Interviewer: The target is a DUF2470 domain-containing protein: MRPNPAEIVRTLVAGRLPGLVHLAHRPGPHHARHVTDPDGRVLLLVPVASHLAAALQPVAGGDDVAVVLDVLDLPPAAGAPGLGRAWVSGWAAELHGDEARHAAVDFAAVEPTGDLLDLGTCFRLFRFEVVEVRWERAGVVHRVDPVEYAGAEPDPVHPVEARLLADLAEDDSARVTEYLRRQLGLTEKAPDGTPRVVRIDRYGLVVALGRPGSGRRVRLAFPGPVADPADLPGLLPPLRLPAGARPPR

The starting design is a 68-residue minibinder: SEFERYKSAVSRRFMDLLWELYILGETSDDTVREYRRLYRIFNRLQGFARRHSDEDDQERFLARLRAE

Predicted structure:
């Protein structure tokens, strides 16, 4: 099991990575604070006194503004493979009243911030439903079905991935190495370097093999996809024991 | 409805042209002309939808728009 393109895009645009917004017929691009809601619609939290707020104003006639959200993966550690780059596009409009209040709850579910109390004064909230989805990795651009995008879920491990990688690299490195070698059958014939976890997602681990710079990687799958990161210790024996429960050595 | 299907099709085609112009850097006169045409059509459809929720009114509007 491994993430499909719709899941990867949902992960990239979820709101944990910096985003750029491009605007049709308007100056840009702009850095934007964004999240996606449970249906994958993009919410933009925009300071009223910003160039982006000015660029998002409809022209005479009260039109929606066509936008592209552009997000490039920032891998969690040196040597980690990138998830690529995503572009999602649609027609942005400002939210007001009850609709803005409901969307603010969705925003806060990803990024809690007191700025949401200042909607209508210091900040404006815009939303667009995603009409087109593109994903690039390794120089190849793929079109992703917007219906599959909307129905997909961002990877629930992604927000804690960097912390988990740091944990695996530090206090339990010998246990992790032994676990990886056992799972991958590496004990005798590989004059390779130490296997290392370079990414974690809901489906498993990405493990780098061989000497640094070789580029050799393999996936070690979990028995099933993780819904809650709190369940990861049950799937990864090196993470299973609390520090106080381990025998002192 | 046919109104919502047509509006969605115009929107999707517009976003394809937006990609060609802004991300790929396409500059053909045909692409720019079609992009501007679809932008105007989408705005008319969306403006009508905001003011009129009755499906029969929307279908009549679509029929008039297509006859142009």
């Amino acid at each position: 099991m491994r993430p499909n393109p719709a899941e990867i895009v949902r992960t990239l645009v979820a709101g944990r990575l910096p985003g750029l917004v491009h605007l049709a017929h308007r100056p840009g691009p702009h850095h934007a604070r964004h999240v996606t809601d449970p249906d994958g619609r993009v919410l933009l939290l925009v300071p009223v006194a910003s160039h982006l707020a000015a660029a998002l104003q409809p022209v005479a006639g009260g039109d929606d503004v066509a936008v592209v959200l552009d997000v490039l993966d920032l891998p969690p550690a040196a040597g980690a493979p990138g998830l690529g780059r995503a572009w999602v596009s649609g027609w942005a409009a400002e939210l007001h009243g009850d609709e803005a209040r409901h969307a603010a709850v969705d925003f806060a579910a990803v990024e809690p911030t007191g700025d949401l109390l200042d909607l209508g004064t210091c900040f404006r909230l815009f939303r667009f439903e995603v009409v087109e989805v593109r994903w690039e990795r390794a120089g190849v651009v793929h079109r992703v079905d917007p219906v599959e995008y909307a129905g997909a879920e961002p990877d629930p491990v992604h927000p804690v991935e960097a912390r988990l990688l740091a944990d695996l690299a530090e206090d339990d490195s010998a246990r992790v190495t032994e676990y990886l070698r056992r799972q991958l059958g590496l004990t005798e014939k590989a004059p390779d370097g130490t296997p290392r976890v370079v990414r974690i997602d809901r489906y498993g681990l990405v493990v780098a093999l061989g000497r640094p710079g070789s580029g050799r990687r393999v996936r070690l799958a979990f028995p099933g996809p993780v819904a809650d990161p709190a369940d990861l210790p049950g799937l990864l024996p090196p993470l299973r024991l609390p520090a106080g429960a381990r025998p002192p050595r | 409805s046919e109104f919502e299907r047509y509006k969605s099709a115009v929107s999707r085609r517009f976003m394809d042209l937006l990609w060609e112009l802004y991300i790929l850097g396409e500059t053909s006169d045909d692409t720019v002309r079609e992009y501007r045409r679809l932008y105007r059509i989408f705005n008319r459809l969306q403006g009508f939808a905001r003011r009129h929720s009755d499906e029969d009114d929307q279908e009549r509007f679509l029929a008039r728009l297509r006859a142009e």

How does it sit?

Designer: Every structure and outcome here is computed, not measured. Binder helix 1 lies across the target's strands: S11, F14 and M15 meet target W91, L18 rests on target A24 and V68, and W19 and I23 cover target W87. Helix 2 runs from the target's H25 loop, past its W91, to its acidic loop at D63 and D64.

Interviewer: What is the expected affinity change for R36->E?

Designer: A large increase, making this the current lead. The arginine, on helix 2, has no stable partner, whereas glutamate packs against target H25 and hydrogen-bonds to it, replacing a bond from binder Y35. The shorter, acidic side chain may suit that histidine better.

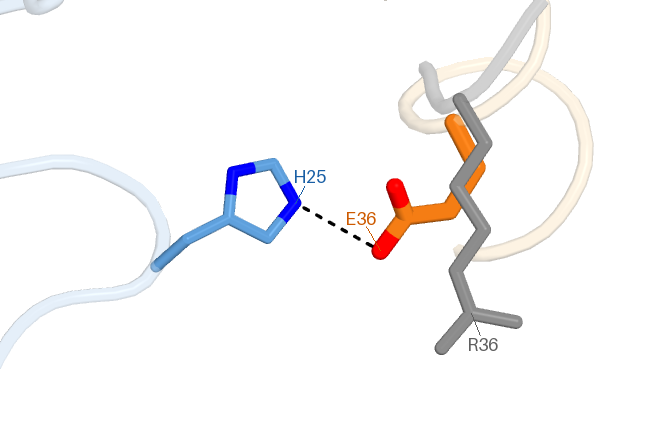
R36->E beside target H25, with the old side chain gray, the new one orange and the target blue. In every panel, a dashed line is a polar contact in that particular model; the text follows the consensus of the predictions, so the two can differ.

Interviewer: Say we add S11->M + Y22->L. Predicted gain, loss, or no real change in binding?

Designer: A large loss. On helix 1, S11 hydrogen-bonds to target W91, while Y22 rests on target A24 and bonds to the backbone of target H25. Neither new side chain can make those bonds, but the variant cannot be placed reliably, and the blame can't be divided.

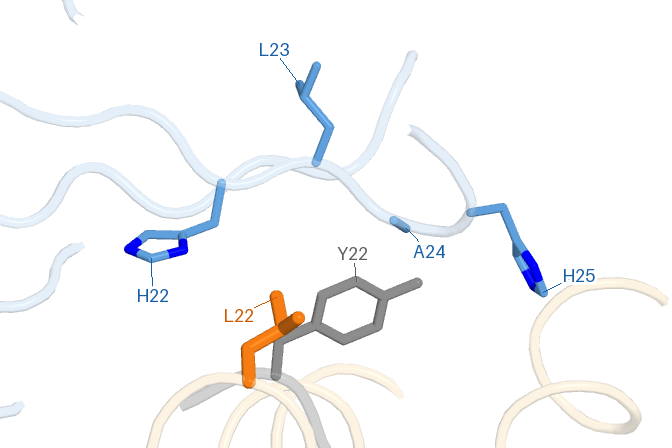
Y22->L near target H22, L23, A24 and H25.

Interviewer: Is the binder improved by L18->P?

Designer: It appears not; predicted binding worsens sharply. Leucine fits against target A24 and V68, while the proline variant has no dependable binding arrangement. Proline lacks the backbone hydrogen a helix needs, so it probably distorts helix 1 too.

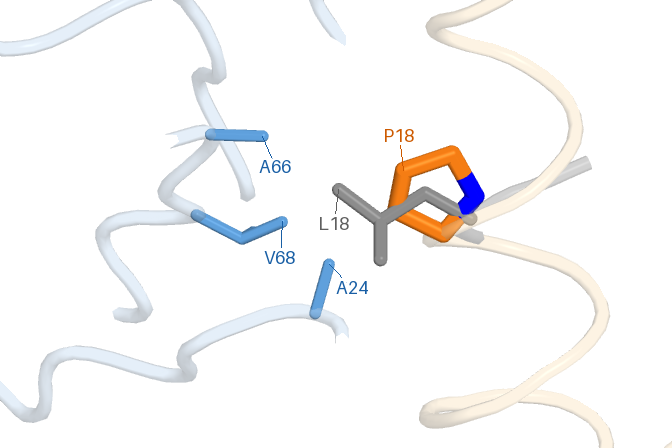
L18->P facing target A24, A66 and V68.

Interviewer: Is F14->M a predicted improvement over the current lead?

Designer: No, it's a big step backward. Phenylalanine spans target A66 and W91; methionine keeps only the tryptophan. Binder L18 and Y35 gain packing, but E36 loses its bond to target H25. Which change matters is unclear.

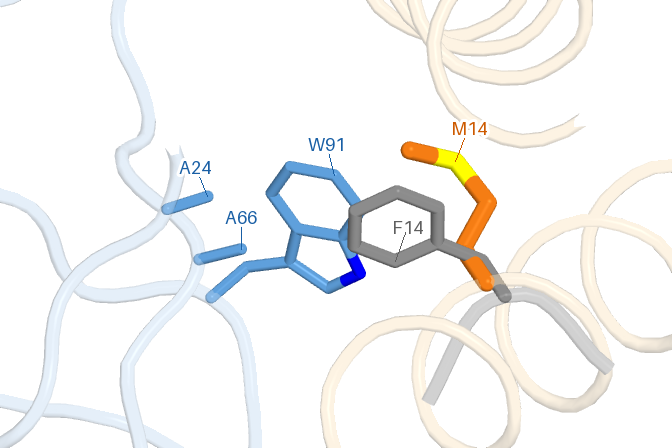
F14->M among target A24, A66 and W91.

Interviewer: Is F14->W expected to bind better, worse, or the same?

Designer: Far worse. The variant finds no convincing position on the target. Perhaps the larger ring cannot fit where phenylalanine meets target A66 and W91.

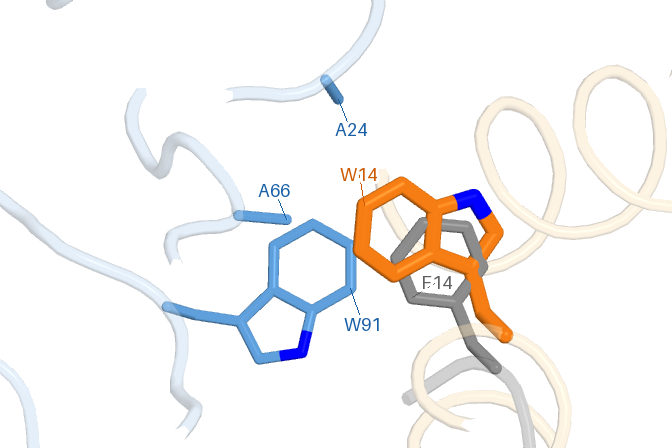
F14->W beside target A24, A66 and W91.

Interviewer: Which describes L18->K + E36->P: a stronger predicted binder, or a weaker one?

Designer: A much weaker one. Lysine leaves target A24 and lies against target V67 and V68, bringing charge to a nonpolar patch. Proline gives up target H25 and may bend helix 2, and binder Y22 loses its bond to that histidine's backbone. Either mutation could be responsible.

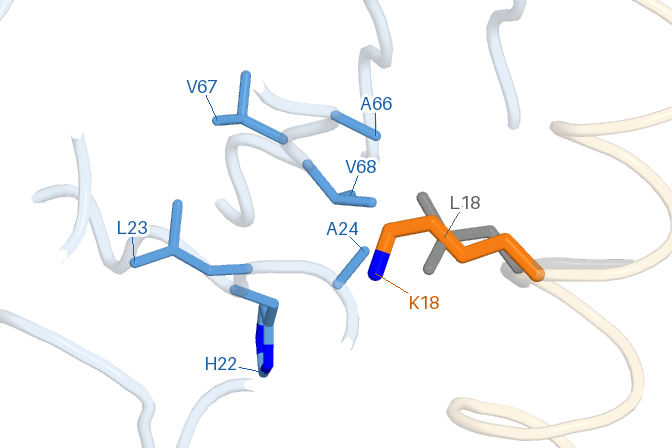
L18->K near target A24, V67 and V68.

Interviewer: What affinity change is expected for E36->Y?

Designer: A decrease. Tyrosine still leans on target H25 but lacks glutamate's hydrogen bond, suggesting that packing alone is worth less in this design.

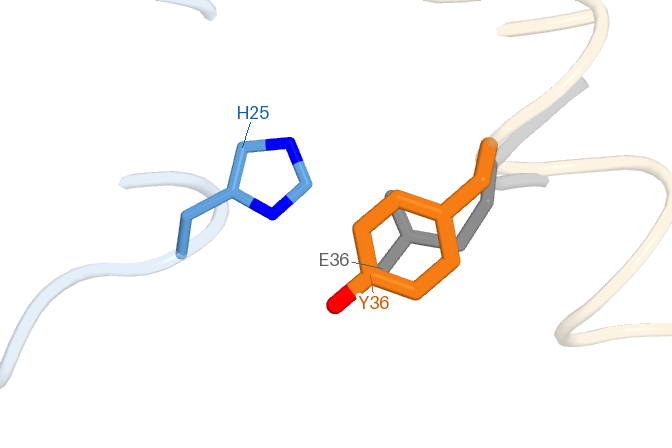
E36->Y next to target H25.

Interviewer: Say we introduce F14->A + R40->P. Gain, loss, or no real change?

Designer: A predicted gain, and both mutations join the current lead. Alanine keeps target W91 but loses target A66, while position 40, on helix 2, has no lasting contact before or after.

Elsewhere, binder Y22 gains a hydrogen bond to target H25, Y39 gains one to target D64's backbone, and Y35 reaches target A24. Binder E36 loses its hydrogen bond, and Y39 and N43 shed some packing. The helices may be settling differently, but neither mutation can take the credit alone.

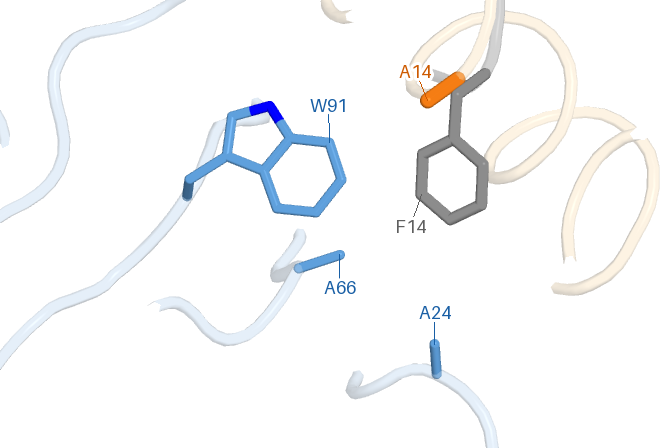
F14->A facing target A24, A66 and W91.

Interviewer: Is this binder improved by N43->D?

Designer: It appears not; modelled binding falls steeply. This helix 2 asparagine hydrogen-bonds to the backbone of target D63 and D64. Aspartate cannot donate such bonds and puts negative charge beside target D64, probably repelling the loop. Binder Y39 and F42 also lose packing.

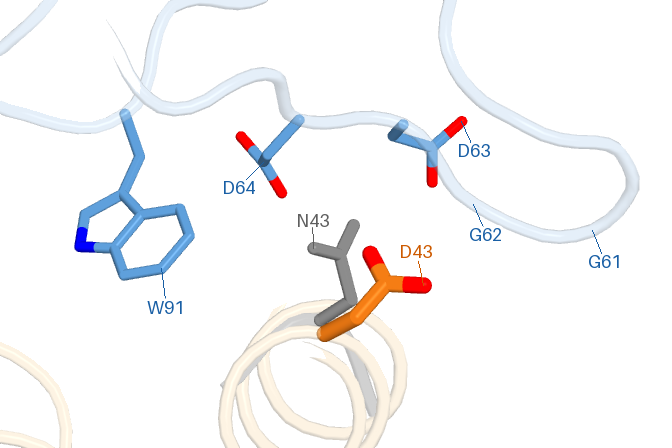
N43->D beside target G62, D63 and D64.

Interviewer: Is N43->F an improvement over the current lead?

Designer: No, it's predicted to be a major step backward. The ring touches target V59, G62, D64 and W91, but the asparagine's backbone bonds disappear, as does binder Y39's bond to target D64. Added bulk apparently cannot replace hydrogen bonding at this loop.

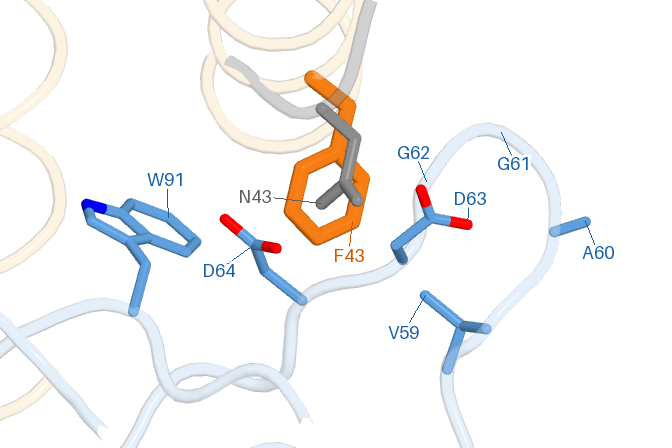
N43->F among target V59, G62, D64 and W91.

Interviewer: Is F42->L better, worse, or the same for predicted binding?

Designer: Much worse. This helix 2 phenylalanine lies against target D64 and W91, and with leucine no trustworthy complex emerges. The broad, flat ring may be needed to cover that surface.

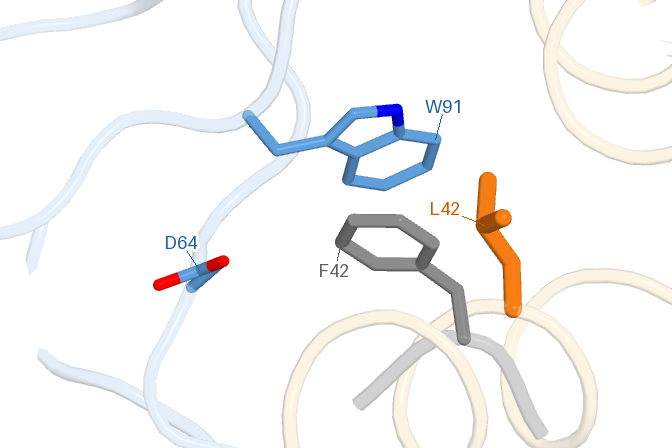
F42->L near target D64 and W91.

Interviewer: Does D16->Q make a stronger binder or a weaker one?

Designer: Neither; it is predicted to bind equivalently, so D16 stays. On helix 1, aspartate forms salt bridges with target R134 and R143 but sits near the negative target E132. Glutamine hydrogen-bonds to both arginines instead, so lost attraction and relieved repulsion may cancel.

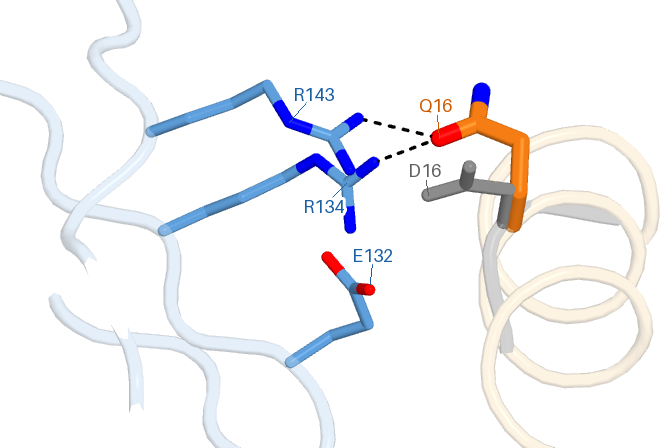
D16->Q beside target E132, R134 and R143.

Interviewer: What is the expected affinity change for Y22->A?

Designer: An increase, and it enters the current lead. Tyrosine's hydrogen bonds to target H25 go, and alanine only grazes target H22, L23 and A24. However, binder L21 now meets target A24, and binder V32 meets target H25 as E36 leaves it. Removing the ring may let the loop settle against these neighbors.

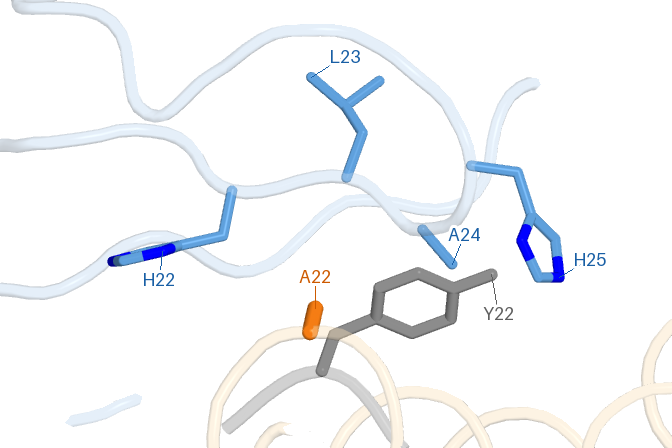
Y22->A alongside target H22, L23, A24 and H25.

Interviewer: Say we put in Y35->M. Gain, loss, or no real change?

Designer: No real change is predicted, and Y35 stays. Tyrosine rests on target A24 and H25, whereas methionine just brushes target A24 and A66. Binder L18 picks up target L23 while other contacts slip. The contacts don't readily explain the tie.

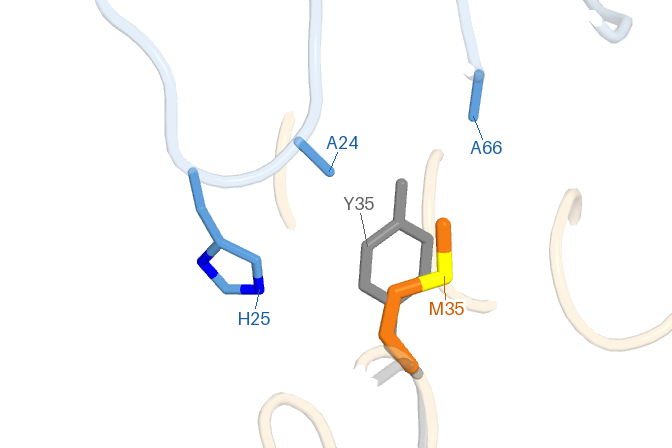
Y35->M near target A24, H25 and A66.

Interviewer: Is the binder improved by D16->S + R50->K?

Designer: It appears not; computed binding hardly changes, so neither is kept. Serine gives up the salt bridges to target R134 and R143 but removes the like charge near target E132. On helix 2, lysine keeps arginine's bridge to target D64 but not to D63. These bridges may contribute little overall, or the effects may offset.

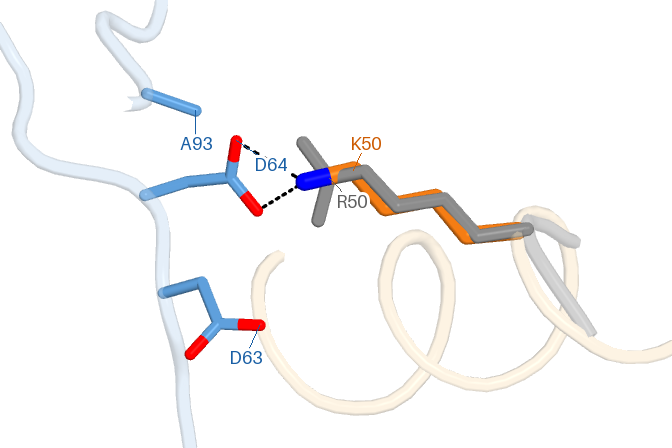
R50->K beside target D63, D64 and A93.

Interviewer: Is L18->K + Y39->W a predicted improvement over the current lead?

Designer: No, it's a large step backward. Lysine retains leucine's packing partners and bonds to target H22's backbone, yet probably pays for burying its charge. Tryptophan meets target V59 and W91 but loses tyrosine's bonds to the backbone of target D64 and A66. This round doesn't separate those possible costs.

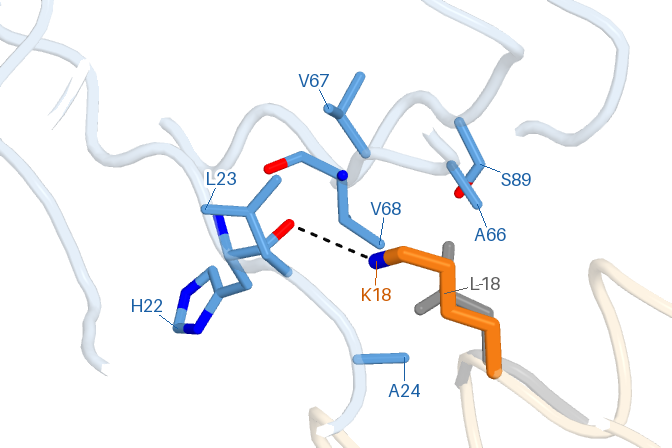
L18->K among target H22, A24, A66, V67 and V68.

Interviewer: Is D16->E + W19->F better, worse, or the same?

Designer: About the same in predicted binding, so the current lead stands. Glutamate bridges to target R143, loses R134 and remains near E132. Phenylalanine keeps tryptophan's contacts with target W87 and R134 but misses V141, suggesting that a smaller ring can serve in this pairing.

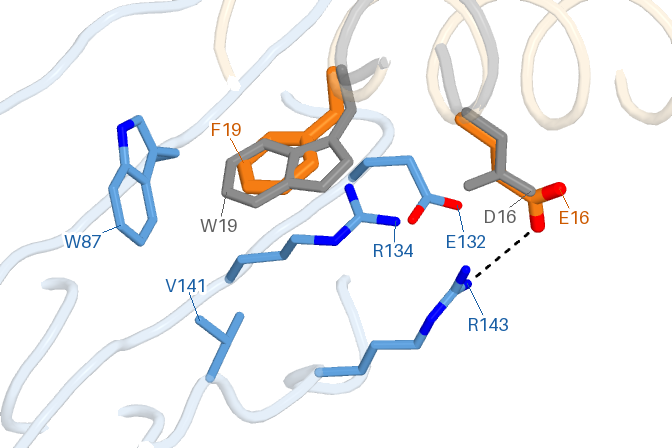
D16->E + W19->F facing target W87, E132, R134, V141 and R143.

Interviewer: Which design ranks highest overall?

Designer: The one carrying F14->A + Y22->A + R36->E + R40->P. It has a confidently modelled interface and is predicted to bind far better than the start: SEFERYKSAVSRRAMDLLWELAILGETSDDTVREYERLYPIFNRLQGFARRHSDEDDQERFLARLRAE

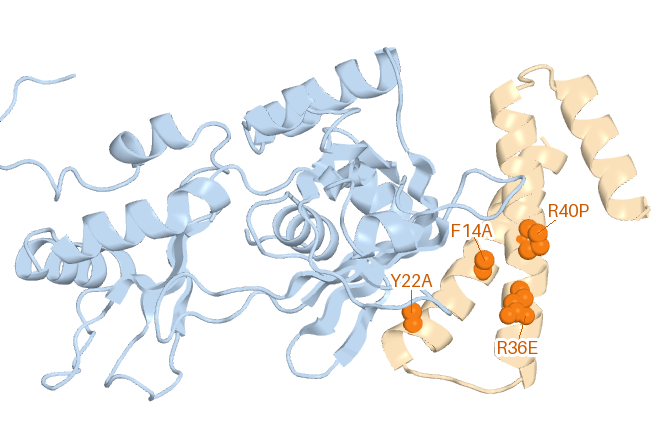
The whole complex, with the target pale blue, the binder pale orange and side chains differing from the start as orange spheres.

Interviewer: What does this target want from a binder?

Designer: The predictions favor a nonpolar face on helix 1, with L18 against target A24 and A66 through V68. M15 and an aromatic residue at 19 extend it over target W91 and W87, though M15 is never varied. On helix 2, they favor phenylalanine at 42 against target W91, and asparagine at 43 bonding to the acidic loop's backbone, probably helped by Y39.

Near target H25, they favor alanine over tyrosine at 22, and glutamate at 36, although its direct contact doesn't persist. Alanine at 14 is supported only alongside proline at 40. Positions 16, 35 and 50 look more tolerant.

They argue against proline and probably lysine at 18, methionine or tryptophan at 14, leucine at 42, and an acid or bulky ring at 43.